# Mutating a minibinder against a NIPSNAP domain protein

The target is a NIPSNAP domain-containing protein from Flavobacteriales.

Target sequence: MKRIQLIYLLFIILFASCSNPPESNQFTSSKEVYEMRVYYTFDGKFNDIISRFENHTIHLFEKHGFTNVGYWTTTKRDSTSFADKFVFQNNGRDALVYIVSFKDMESRDASWDNFINDPEWIEVFETSRLNGPNS

Starting binder: QKNPNADVPAVLKPIKKAAKVVLELQENFEPVSPLGSKKLQALLLEAAANAGEDDDDEEFEFLDDDDDIA

In silico complex, binder last:
Amino acid sequence: MKRIQLIYLLFIILFASCSNPPESNQFTSSKEVYEMRVYYTFDGKFNDIISRFENHTIHLFEKHGFTNVGYWTTTKRDSTSFADKFVFQNNGRDALVYIVSFKDMESRDASWDNFINDPEWIEVFETSRLNGPNS
Amino acid sequence: QKNPNADVPAVLKPIKKAAKVVLELQENFEPVSPLGSKKLQALLLEAAANAGEDDDDEEFEFLDDDDDIA
């Protein structure tokens, strides 16, 4: 190992900036953002919001750089699952729960802004609320 | 309620919390749309690897102010 260590040290000088730490050592590559949203629905509106997501919102999220992680309903939610202190206000209402992710917070902000201002989304949103809000 | 993100723990901490939440949702609630599940599967694997680990932080930032954004 003595002679190999000497040769290895010489190559490390040429190589040290990118060989061992593949990350930028500023931990910027670990900025992934997960966002959870809970949409408690008004009585009679649960199927409307689910349909909006399945037919429009999920696809529009992909168009604008969201990563769709998962979508769930709480129509049969045990109030003891993961407590209301960090996820839900358990009031017996039906809810849509979903998780999306982004590379970083800047990407998250840009993706939401682009999505909200997309004319395709604006039409979907206005149309789905013609009989009042869903949530 | 901001986590000081001076180093990696704050970012990794959100992924561990997201994995735990995803596992609970997957086990207890009805999936609406089983999308392509590579990210979901990655989170479920992460949750299994961290089973029993206590995560007492509430660093998963919830934006509950605007339910109409999507």

All structures and binding outcomes here are predicted, not measured.

## Round 1: I15V + K17I + E24N

Predicted affinity following these mutations turns out about unchanged. V15 packs on target Y34 as isoleucine does, and position 17 has no steady contact either way. N24 keeps target F82 and adds a hydrogen bond to the S81 backbone. The pose shifts for no net gain, so the starting binder remains the baseline.

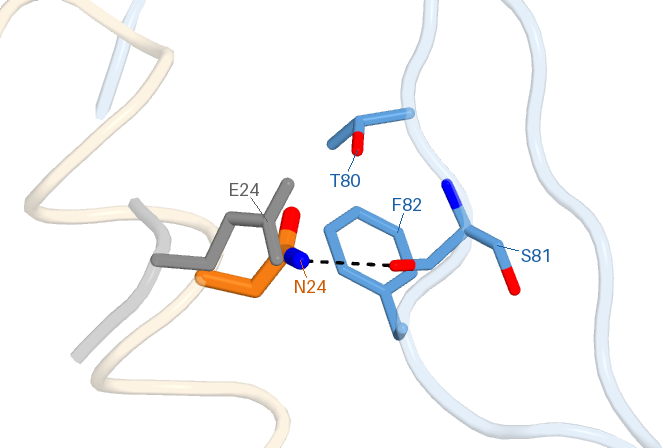
E24N beside target T80, S81 and F82, with the old side chain gray, the new one orange and the target's residues blue. Only one of the repeated predictions is pictured each time, with dashes for its possible hydrogen bonds; the text counts only contacts that most of the models share.

## Round 2: F29K + F62A + D68E

With these mutations, the target is expected to find the binder a far looser partner. No reliable pose emerges. In the baseline, F29 lies against target W72, T73, T74, R77 and F88, F62 touches M36 and F86, and D68 pairs with R129. Losing two aromatic rings probably costs more than lengthening an acid. The baseline stays.

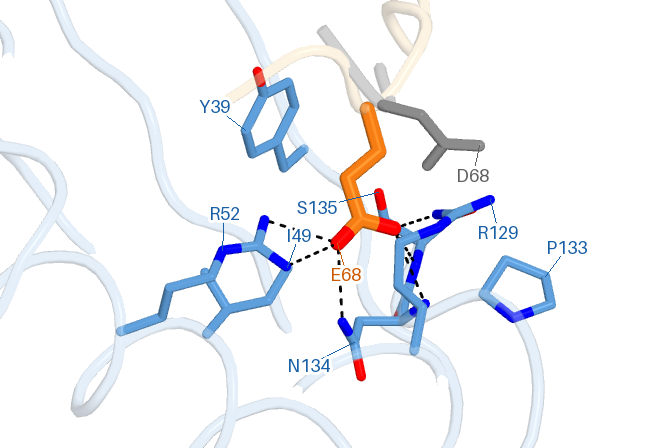
D68E with target Y39, R52 and R129.

## Round 3: F29D + V32L + A70I

The modelled interface after these mutations is much less stable, and they are dropped. The binder cannot be placed with confidence. Aspartate puts a charge where F29 meets aromatic rings. The other two mutations enlarge well-surrounded residues: V32 sits against target Y71 and W72, and A70 against F61, W112 and F115.

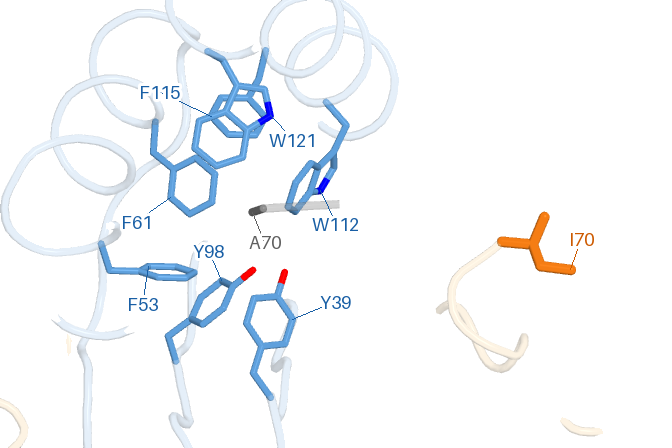
A70I laid onto the baseline pose, with target F61, W112 and F115.

## Round 4: F29R + L35Q + A70Y

The predicted affinity conferred by this set trails the baseline's by a wide margin. Again there is no trustworthy pose, and nothing is kept. Besides losing F29, the binder trades a hydrophobic contact with target Y71 for polar Q35, and Y70 may be too big for alanine's space.

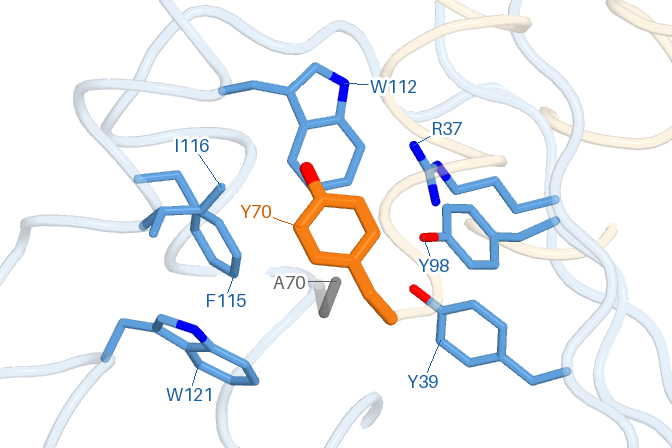
A70Y laid onto the baseline pose, with target Y39, W112 and F115.

## Round 5: F29N + F60L + F62L

If these mutations are made, predicted binding is far poorer. The model finds no convincing pose, so the baseline holds. F60 and F62 both pack on target M36, and leucine may not replace their rings. All four F29 replacements accompany a large loss, which suggests that ring matters, though it is never mutated alone.

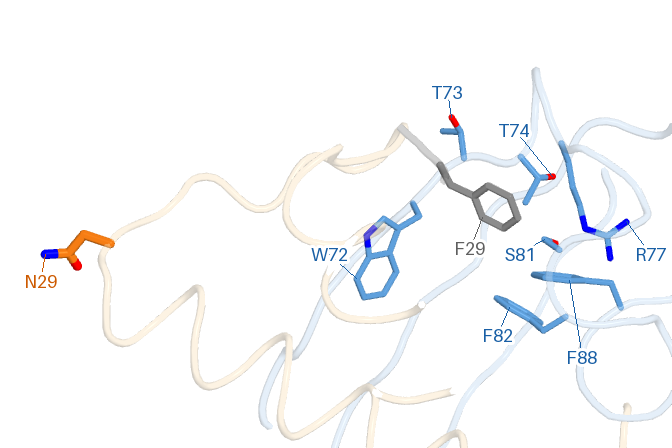
F29N laid onto the baseline pose, with target W72, T74 and F88.

## Round 6: V11D + I15F + L25Y

Computed affinity following these mutations is much lower. The pose becomes uncertain and the set is discarded. L25 fits among target W72, F82, V97 and I99, where tyrosine's bulk and hydroxyl could be hard to accommodate. F15 also enlarges a contact with target Y34, while V11 has no steady contact to lose.

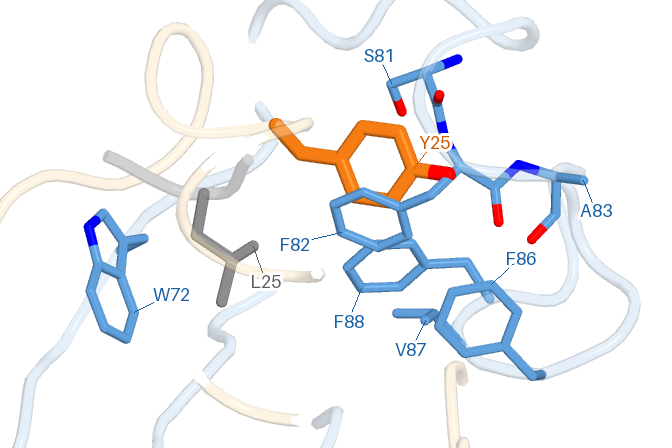
L25Y laid onto the baseline pose, with target W72, F82 and F86.

## Round 7: N5D + D7N + P9T

With these mutations, the target is predicted to find the binder a tighter partner. None of the old residues has a steady contact. Now D5 forms a salt bridge with target R93, N7 hydrogen-bonds to S135 and the Y40 backbone, and T9 hydrogen-bonds to R37.

The pose shifts, and binder V8 pairs backbone to backbone with target V38. Threonine suits a strand better than proline, which may help, but the three share the credit. This becomes the baseline.

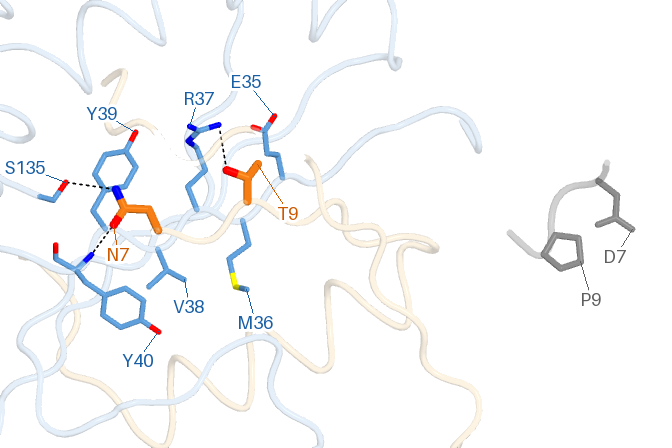
D7N and P9T with target R37, Y40 and S135, the old binder laid onto the new pose.

## Round 8: A6Y + V8D + L25V

The modelled interface after these mutations is less stable. Y6 only grazes target Y40, as alanine does. D8 keeps the V38 pairing and hydrogen-bonds to Y40, but aspartate is a poor strand former. V25 touches target W72 and F82 yet no longer reaches V97 or I99, a plausible cost. The baseline is retained.

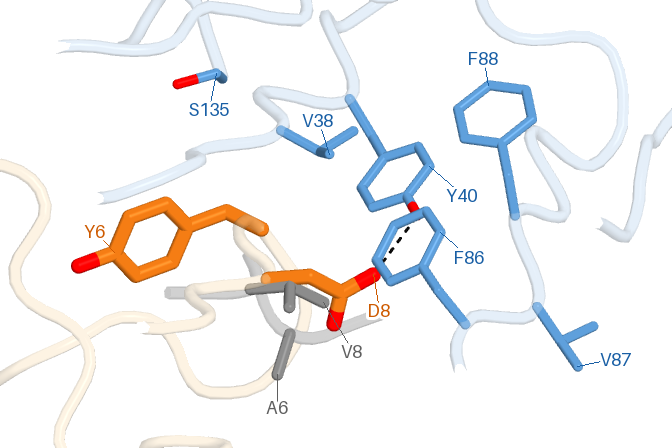
V8D and A6Y with target V38 and Y40.

## Round 9: V11F + S37I + F60W

The expected affinity of this variant falls short of the baseline's. F11 gains packing on target V33, E35, M105 and R108, and W60 touches F86 instead of V87. I37, however, lacks the hydroxyl that bonds S37 to the backbone of target N68 and V69. That loss may outweigh the new packing, and the set is dropped.

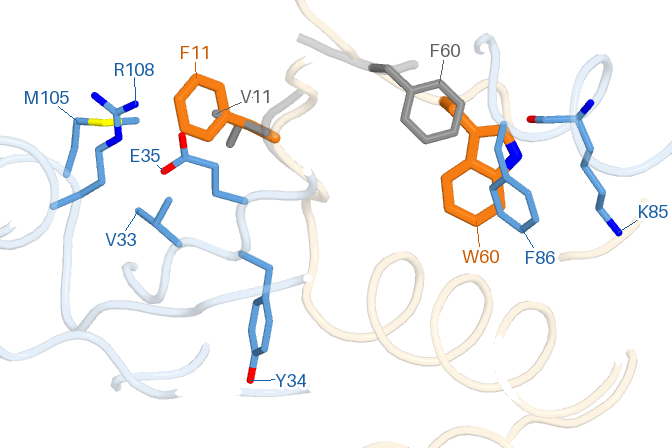
V11F and F60W with target V33, E35, F86 and R108.

## Round 10: L40I + I69F + A70T

If these mutations are made, binding is predicted to be poorer. I40 touches target V69 rather than W72, and F69 trades R37 and W112 for I116 and F125. T70 adds hydrogen bonds to target Y39 and Y98. Leaving the two tryptophans could be the cost, though the contacts don't settle it. The baseline stands.

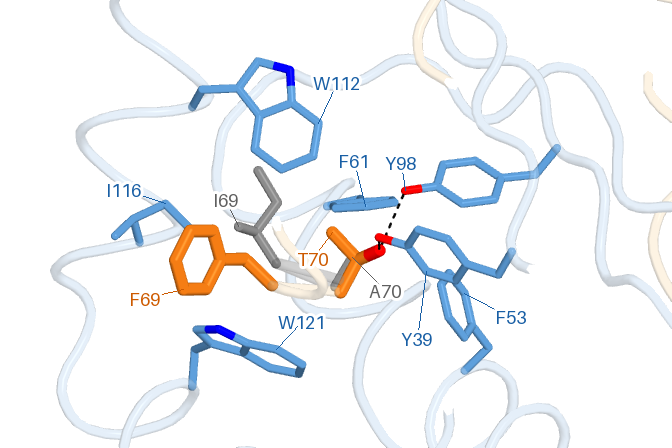
A70T and I69F with target Y39, Y98, W112 and I116.

## Round 11: E30R + K39I + A42K

Predicted affinity following these mutations is essentially level. Position 30 bonds to target T73 through its backbone, which probably explains why it tolerates charge reversal. I39 loses the salt bridge to target E32 but still packs on Y34 and V69. K42 gives up alanine's contact with target F27 and only brushes E32. None is carried forward.

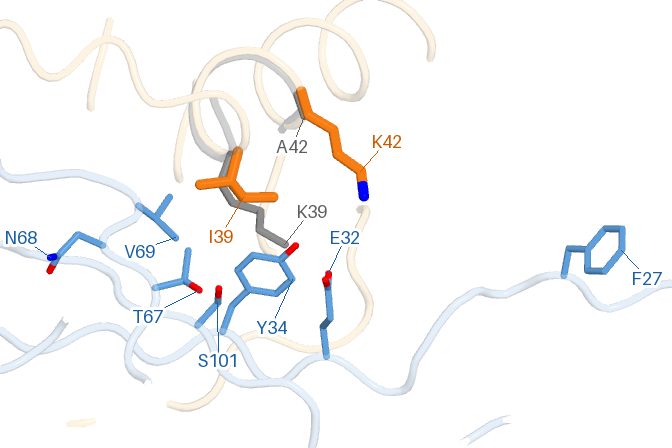
K39I and A42K with target F27, E32, Y34 and V69.

## Round 12: E24Q + E30I + A70G

With these mutations, the target is expected to find the binder much the same partner. Q24 swaps a salt bridge with target K85 for packing on F82, and I30 preserves the T73 backbone pairing. G70 loses alanine's aromatic contacts but keeps backbone bonds to target R52 and T57. New contacts from binder N3 may compensate. The baseline is unchanged.

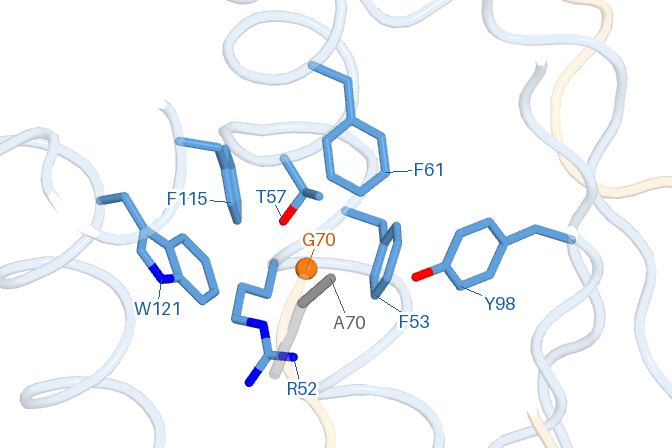
A70G with target R52, T57, F61 and F115.

## Round 13: I15L + D67M + I69L

The modelled interface after these mutations is about as stable as before. L15 still meets target Y34, and L69 keeps W112 and the backbone bond to W121, so both look like conservative swaps. M67 loses a backbone bond to target R37 at no evident cost. The baseline stays.

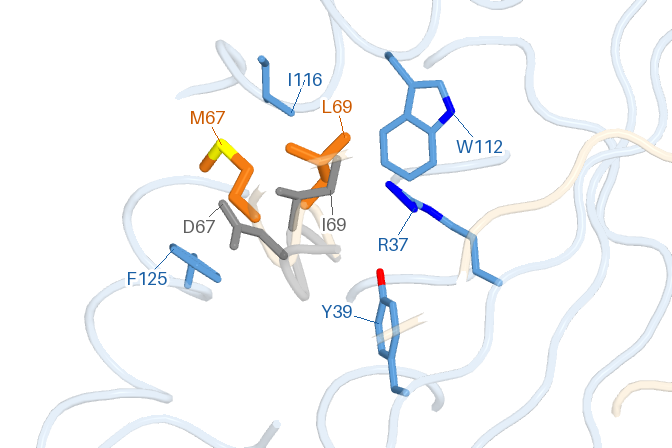
I69L and D67M with target R37, W112 and I116.

## Round 14: A10V + V22A + S33I

The predicted affinity conferred by this set exceeds the baseline's. V10 keeps its backbone pairing with target M36 and adds packing on M36 and V87. Where S33 hardly reaches target E54, I33 settles against I50, E54, I58 and Y71. A22 gives up most of valine's contact with target W72. The added hydrophobic packing plausibly drives the gain, and all three enter the baseline.

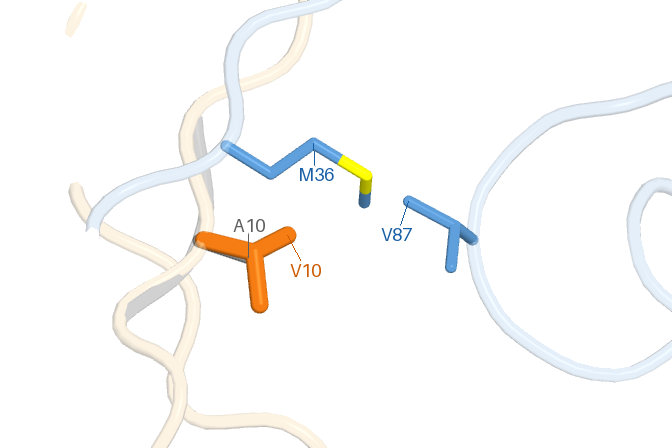
A10V with target M36 and V87.

## Round 15: V8A + P14G + D67E

If these mutations are made, predicted binding is comparable. A8 retains valine's pairing and packing with target V38. G14, which has the amide hydrogen proline lacks, pairs with the backbone of target E32, and E67 makes a backbone bond to R37. Losses elsewhere, including binder L12 on target M36, may offset these gains. The baseline holds.

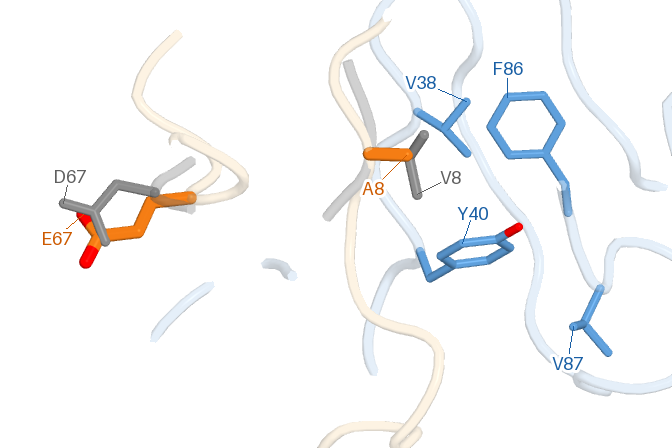
V8A and D67E with target V38 and Y40.

## Round 16: A18I + A22Q + F62V

Computed affinity following these mutations is far lower. I18 still packs on target Y34, Q22 gains W72, and V62 loses only a faint contact with V87. These contacts don't explain so large a drop. Two bulkier helix residues might disturb the fit, as binder L12, S37 and F60 all lose packing. The set is dropped.

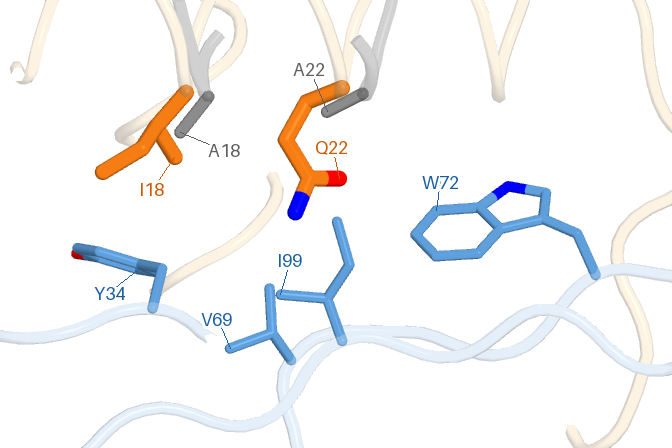
A22Q and A18I with target Y34, W72 and I99.

## What the predictions favor

The best design comes from round 14 and carries N5D + D7N + P9T + A10V + V22A + S33I. Its modelled interface is confident, and its predicted binding is far better than the starting binder's.

Final binder: QKNPDANVTVVLKPIKKAAKVALELQENFEPVIPLGSKKLQALLLEAAANAGEDDDDEEFEFLDDDDDIA

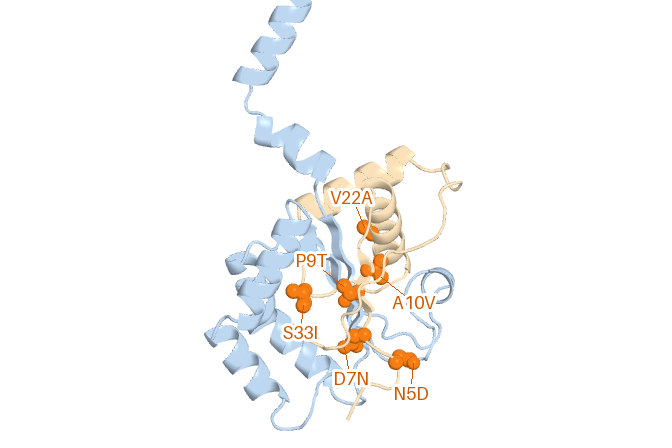
The final complex, target pale blue and binder pale orange, with side chains that differ from the start as orange spheres.

The predictions favor a binder strand paired with target Y34 to V38. Polar D5, N7 and T9 supply hydrogen bonds along it and just before it, while V10 packs on target M36 and V87.

Around target Y71 and W72, they favor well-fitted hydrophobic residues: L25, aromatic F29, V32 and L40, with I33 reaching target I50 and I58. Binder S37 appears to need its hydroxyl. At the binder's C-terminus, isoleucine or leucine at 69 and a small residue at 70 suit the aromatic patch around target W112. Binder positions 24, 30 and 67 seem tolerant.

Avoid polar or charged replacements for binder F29, resizing L25, bulk at 70, and removing the F62 ring, even though its contacts are light. Each accompanies weaker predicted binding, but always alongside other mutations, so the individual blame remains an inference.